Edits to a minibinder against phosphopantetheine adenylyltransferase

The target was phosphopantetheine adenylyltransferase from Chloroflexota: MTVAMYPGRFDPATNGHLDIVTRAAAVFDQVIVAVAASSSSLFTTEERTDLFREAVKHLDNVSVITFSGLTVDAARAHGANALVRGLRAVTDFHVEFDMALMNRKMAGDIESVFMMTAAEHLFISATRIRELAGFGRDVKDLVPLAVNEALLKKFADRH

The starting minibinder was: MEELREGMSELSLIIERVWLKYGKEGAPGIGIIIETEEQLQLLIDQYREAYGDDEEKVKRYINFYRGMYKASKEIIKALKEAKAAR

Predicted complex (target, then binder):
Amino acid sequence: MTVAMYPGRFDPATNGHLDIVTRAAAVFDQVIVAVAASSSSLFTTEERTDLFREAVKHLDNVSVITFSGLTVDAARAHGANALVRGLRAVTDFHVEFDMALMNRKMAGDIESVFMMTAAEHLFISATRIRELAGFGRDVKDLVPLAVNEALLKKFADRH
Amino acid sequence: MEELREGMSELSLIIERVWLKYGKEGAPGIGIIIETEEQLQLLIDQYREAYGDDEEKVKRYINFYRGMYKASKEIIKALKEAKAAR
Repeated sequence: MTVAMYPGRFDPATNGHLDIVTRAAAVFDQVIVAVAASSSSLFTTEERTDLFREAVKHLDNVSVITFSGLTVDAARAHGANALVRGLRAVTDFHVEFDMALMNRKMAGDIESVFMMTAAEHLFISATRIRELAGFGRDVKDLVPLAVNEALLKKFADRH
Repeated sequence: MEELREGMSELSLIIERVWLKYGKEGAPGIGIIIETEEQLQLLIDQYREAYGDDEEKVKRYINFYRGMYKASKEIIKALKEAKAAR
């Protein structure tokens, strides 16, 4: 059985994050989205978890949890054999490769799996989304529906 | 040559088997999934833009990405087959 964990802040979840989860759900038996607990985020940990659950409710092999501490510890606690990481357009891919290759023989029971989103989602980031929404821009094409609604509500009191 | 190692997950065994097959073509022994030719070309273009001054290094990393693409198709196929068998 293959169980993948996809950890992140997801503040908020974007269509890029959803694409990665969708691709992982197609190849792994189970996917666990692991939302990092944080006190310095736009959305609370509970809000981020609930928004992601809504976005993936159509995927029957995806669950959403919260975690704190090291991602490898969360993966072991939930029986994951893989940690999924997204590759983005501006990341140092060769650095990630070299580190993963050097650590492969030292990795115990958990593989790092790097997945790419479709080209149309590759430049979407949660930081950019928060920035656009903060200026009053509707980001409906960049995030799941419930996330767009939550962003509009979050910034409505500012202007 | 392939032996089941104690403590190895099914995913780790699939990745190792595929990389033993494609290691000569520059493929790494890690789980990097390049699903489409568009994704492959994007990685190649980004690498050339960042490091295009060193033609030897560029050539080596282009071969590396192409090896990952070939290996990725077999990793995905093996995972989907195992999942479908359950």

All structures and binding effects described here were predicted by computation, and none was measured in an experiment.

The first variant was L11F/Q46V. Binder L11 lay against target F28, A82 and E111, while binder Q46, in helix 3, rested on target A89. Predicted affinity decreased sharply. The phenylalanine added target V113, but the valine only grazed target V90, and binder I15 lost target E111. Valine may have been too short to replace glutamine, although neither edit was tested alone. The starting design remained the parent sequence, the base for further edits.

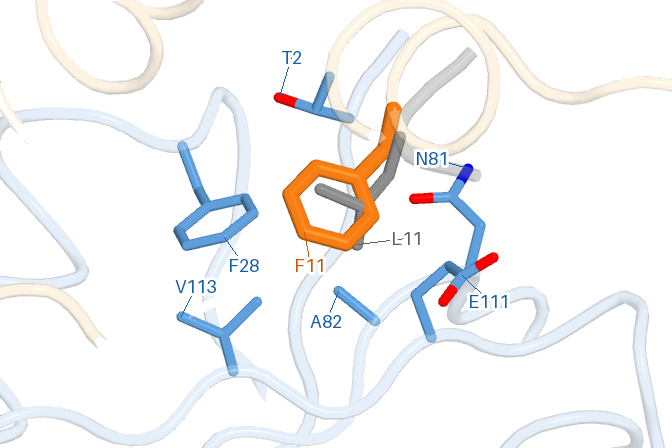
L11F is shown near target F28, A82, E111 and V113, with the old side chain gray, the new one orange and target residues blue. Throughout, dashed lines are the polar contacts of just the one model drawn; the description keeps to bonds found in a majority of the models.

L11W/G31I edited the same leucine along with binder G31, a strand residue whose backbone hydrogen-bonded to that of target F114. The pair was predicted to be neutral. Tryptophan added target N81 and V113 and bonded to E111, while isoleucine touched target E111 and V113 and gained a backbone bond to S112. Binder S12 and I15 both lost target E111, so gains and losses may have cancelled.

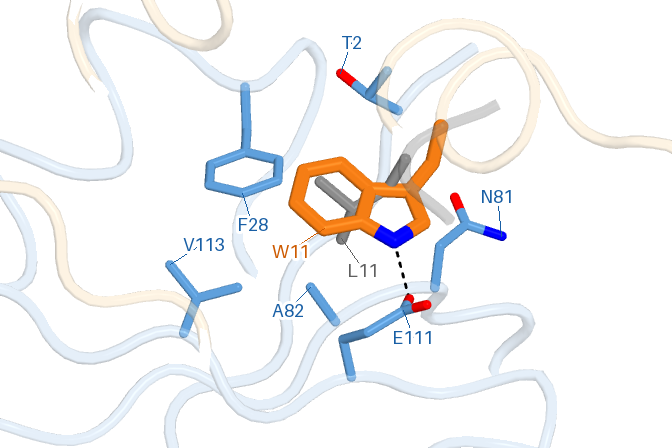
L11W is shown among target F28, N81, A82, E111 and V113.

I30W/I32N changed the residues flanking that glycine. Binder I30 sat against target F97, A100 and L101, and binder I32 against target F97 and F114. This variant scored far below the parent sequence and could not be placed reliably on the target. A bulky ring and a polar amide could each have been a poor match for this greasy surface.

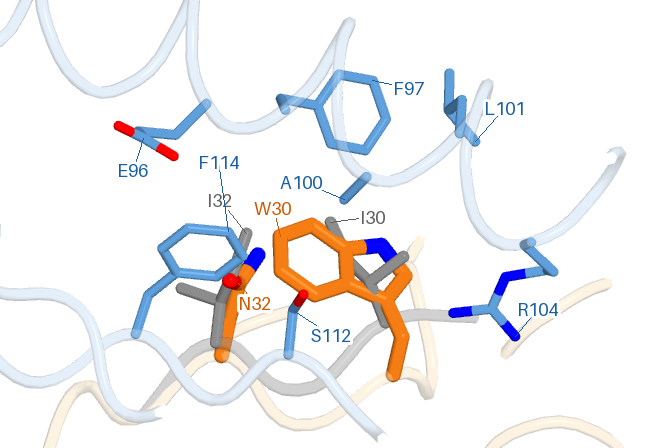
I30W and I32N are shown with target F97, A100, L101 and F114.

Next came G29D/I32M/L43G/K83I. Besides binder I32, it altered G29, whose backbone bonded to target R104; L43, which touched target F93 and M116; and K83, which bonded to the backbone of target A25 and F28. The predicted effect was strongly negative, and no dependable complex emerged. Glycine offers no side chain for packing and isoleucine cannot reproduce lysine's hydrogen bonds, so either edit might have contributed.

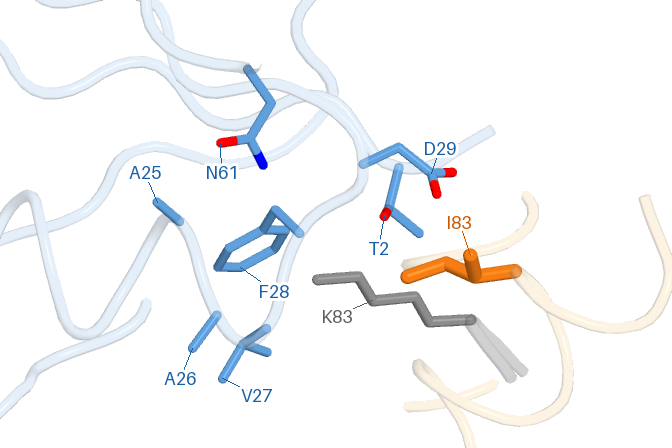
K83I is shown beside target A25, A26, V27 and F28.

In S9N/Q46Y, the binder's loop serine had touched target N81, and its glutamine target A89. The variant was expected to be a weaker binder. Asparagine kept its neighbor and added a bond to the backbone of target D109, while tyrosine lay on target V90 and T91. Perhaps the ring suited this spot less well than a flexible polar chain, but the contacts gave no clear explanation.

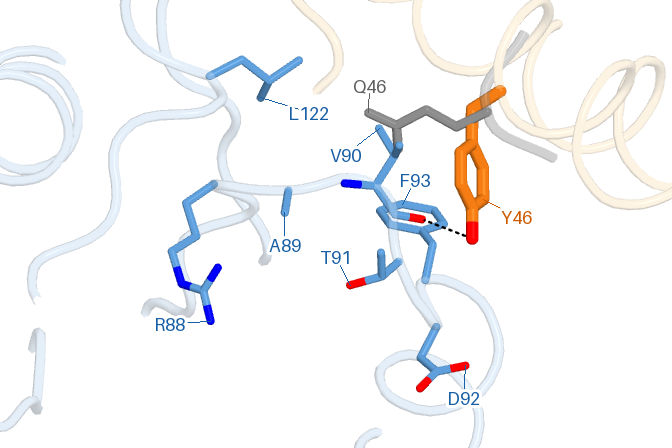
Q46Y is shown near target A89, V90 and T91.

Y51M/Y61Q/F64P/L79P fell mostly in binder helix 4. Binder Y51 had leaned on target H94, Y61 had bonded to target D98, F64 had brushed target F97, and L79 had covered target V27. The set was predicted to be highly deleterious, with no trustworthy arrangement of the chains. Proline lacks the backbone hydrogen that a helix needs, making damage to helix 4 a plausible cause.

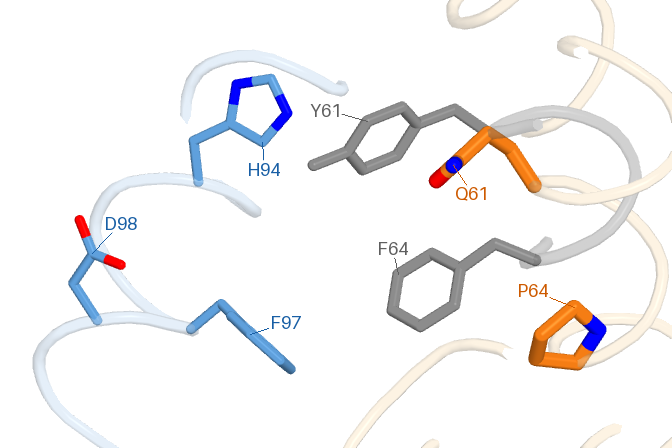
Y61Q and F64P are shown with target H94, F97 and D98.

I33V/L79P paired that same edit opposite target V27 with a trim of binder I33, which touched target M115 and shared a backbone bond with F114. Predicted affinity decreased greatly, and the binder's position was uncertain. Because valine can make the same backbone bonds as isoleucine, the helical proline was the likelier culprit, though it was not isolated.

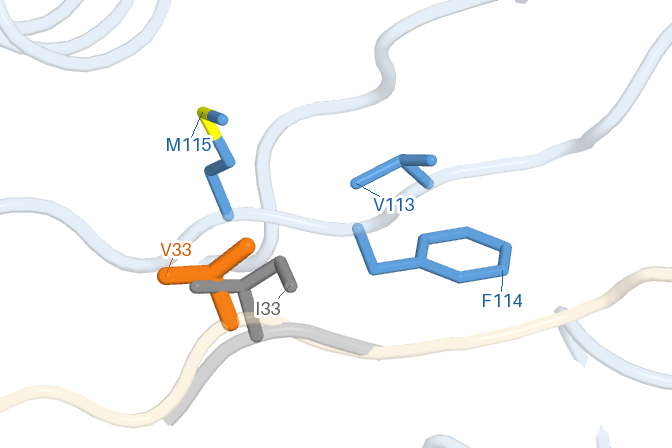
I33V is shown alongside target V113, F114 and M115.

L11N/F64V/L79R/K80E replaced the binder's leucine by target F28, its phenylalanine at the edge of target F97, and its L79 and K80, both resting on target V27. The result was expected to be a much weaker binder, and its new contacts could not be assigned with confidence. Putting polar or charged groups in place of the leucines probably spoiled the nonpolar fit around target V27 and F28.

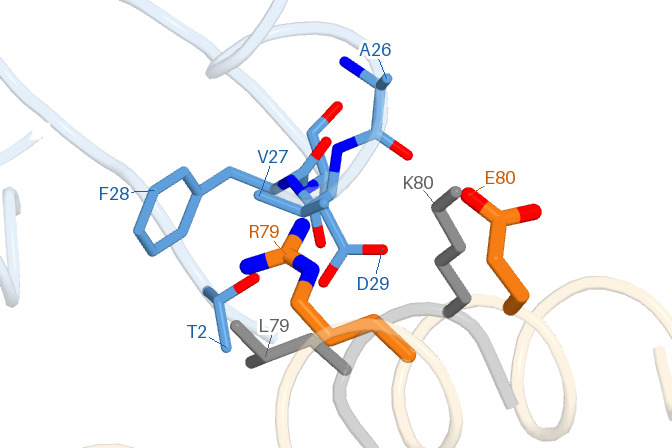
L79R and K80E are shown near target V27 and F28, with the variant laid onto the parent sequence's pose.

In I30L/L42I/Q46E/M68H, binder I30 had met target F97, A100 and L101, L42 had met target L122, and Q46 target A89, while binder M68 had no lasting partner. The variant scored about level with the parent sequence. The new leucine only skimmed target L101, and histidine stayed unengaged. However, isoleucine added target M116 and A119, and glutamate kept target A89 while adding V90. Those gains may have offset the looser strand.

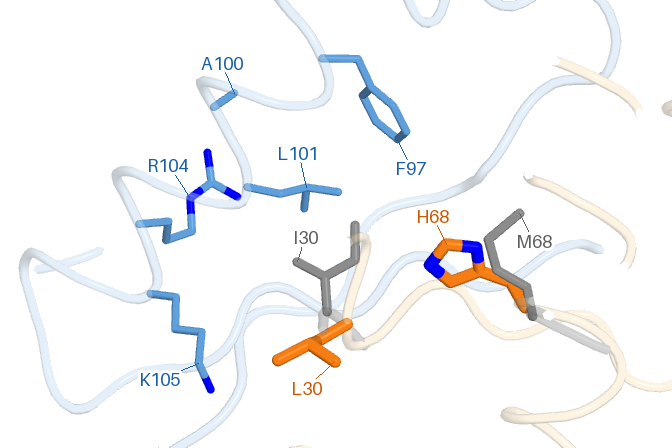
I30L and M68H are shown with target F97, A100 and L101.

S12Y/Y51W enlarged binder S12, which hydrogen-bonded to target E111, and binder Y51, which lay on target H94. The predicted effect was negative. Tryptophan stayed on that histidine, whereas the new tyrosine left the glutamate for target R104. Losing the serine's bond may have mattered, but L11W/G31I had lost it too without a net cost.

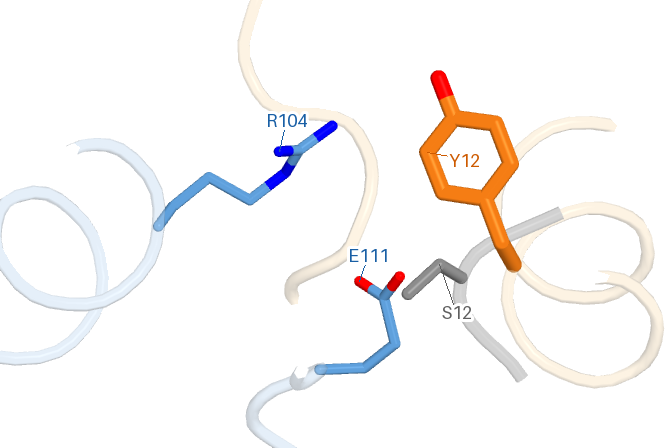
S12Y is shown with target R104 and E111.

S12Y/E16Q/I30Y/L43I again replaced the serine facing target E111. Binder E16 had only glanced off target R104, I30 had occupied the patch around target A100, and L43 had touched target F93 and M116. This variant scored below the parent sequence. Binder Y12 touched target E111 without a hydrogen bond, Q16 found no regular partner, Y30 moved to target S112, and I43 kept only target M116. The combined loss of nonpolar contact was one possible reason.

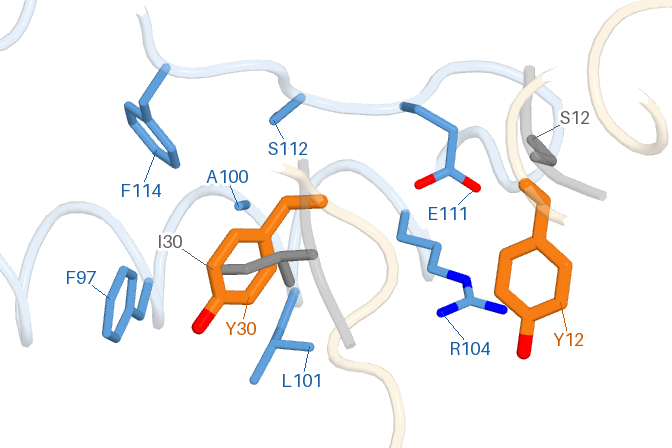
I30Y and S12Y are shown among target F97, A100, L101, E111 and S112.

L43M/Q46M/L79E/K83L spanned two binder helices. In helix 3, L43 had touched target F93 and M116, and Q46 target A89. In helix 4, L79 had touched target V27, and K83 the backbone of target A25 and F28. Together the edits were predicted to be severely deleterious, leaving the binding geometry unresolved. A charge facing valine and the loss of lysine's hydrogen bonds could both have hurt.

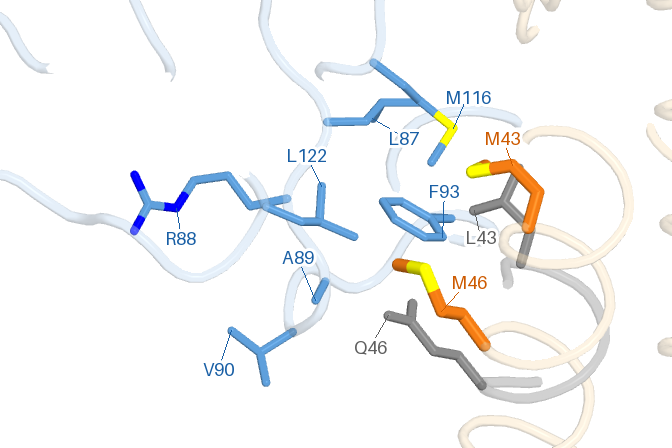
Q46M and L43M are shown near target A89, F93 and M116, with the variant superimposed on the parent sequence's pose.

Then came P28R/G31S/L42I/Y47V. Binder P28, in a loop, had no consistent target contact, G31 paired with the backbone of target F114, L42 touched target L122, and Y47 touched target H94. Predicted affinity increased, and this variant became the parent sequence. Arginine lay against target R104 and bonded to it through its own backbone. Binder S31 and G29 gained backbone bonds to target S112. Binder I42 met target A119, and V47 and L43 met target V90, although binder I32 lost target F97. Longer strand pairing and a resettled helix 3 may both have helped, but no single edit could be credited.

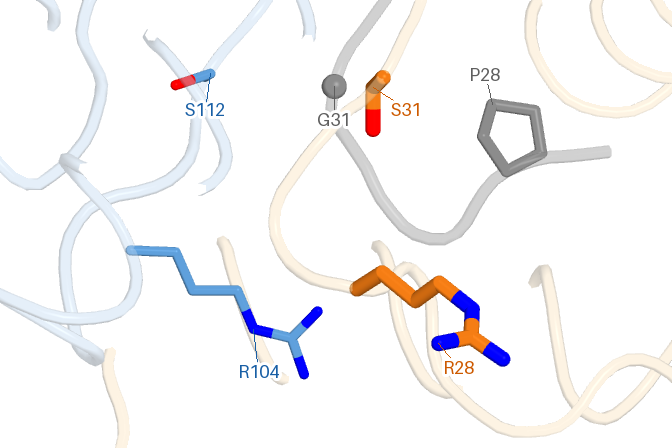
G31S and P28R are shown with target R104 and S112.

On that background, W19H/I32V changed binder W19, which had no persistent target partner, and I32, which now touched target F93. The pair was predicted to be beneficial and was carried forward. Histidine likewise found no partner, valine kept target F93, and binder Y65 gained contact with that ring. The smaller valine may have allowed closer packing, though an effect of histidine within the binder could not be excluded.

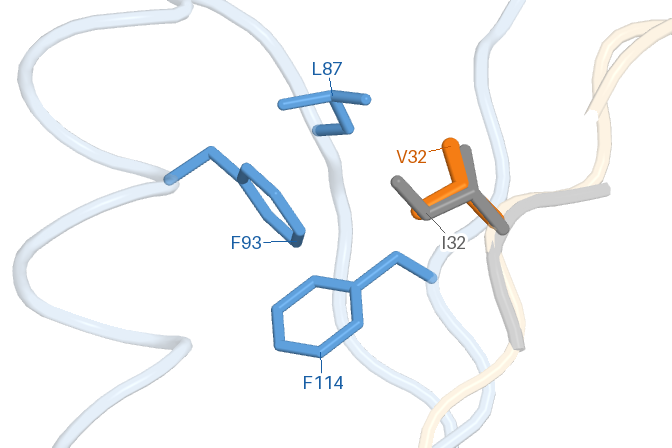
I32V is shown near target L87, F93 and F114.

K24L/S31A altered binder K24, a loop residue without regular target contact, and S31, whose backbone paired with target S112 and F114. The variant scored above the parent sequence and replaced it. Leucine remained unengaged, alanine kept the same backbone bonds, and binder Y51 gained a hydrogen bond to target H94. The pairing evidently did not need serine's hydroxyl, but contacts at the edited positions did not explain the gain.

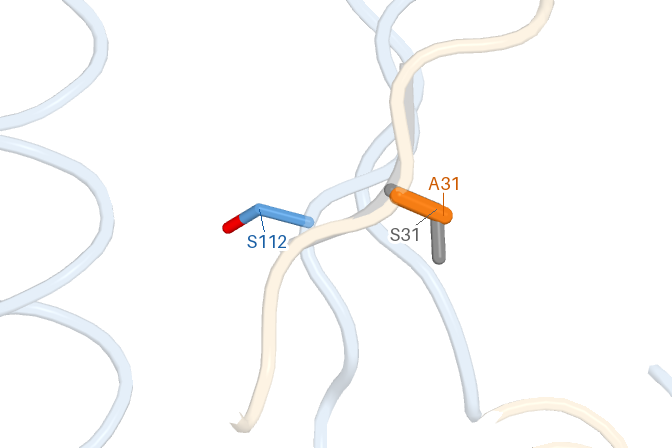
S31A is shown beside target S112.

That variant was the best overall. It carried W19H/K24L/P28R/G31A/I32V/L42I/Y47V, had a confidently modelled interface, and was expected to be a much stronger binder than the starting design.

Its sequence was: MEELREGMSELSLIIERVHLKYGLEGARGIAVIIETEEQLQILIDQVREAYGDDEEKVKRYINFYRGMYKASKEIIKALKEAKAAR

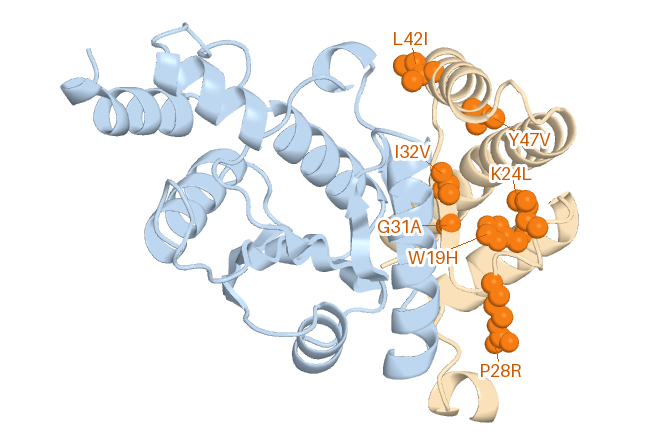
The whole final complex is shown with the target pale blue, the binder pale orange and side chains that differ from the start as orange spheres.

What, then, did this target want? The predictions favored a binder whose residues 29 to 33 paired, backbone to backbone, with target S112 and F114. The preferred side chains there were aliphatic and modest in size: isoleucine at 30 against target F97, A100 and L101, alanine at 31, valine at 32 against target F93, and isoleucine at 33 against target M115. In binder helix 3, they favored nonpolar residues at 42, 43 and 47 to cover target V90, M116, A119 and L122, with glutamines at 39 and 46 bonding to the target's backbone.

Around that center, the favored design kept binder L11 on target F28 and binder L79 on target V27. Its polar links included binder S12 to target E111, binder K83 to the backbone of target A25 and F28, and salt bridges from binder E35 and R86 to target R23 and D29, respectively. Because edits always came in groups, the warnings were tentative, but the predictions disfavored variants with proline in helix 4, aromatic rings at binder positions 12, 30 or 46, a charge at 79, or a nonpolar replacement for the lysine at 83.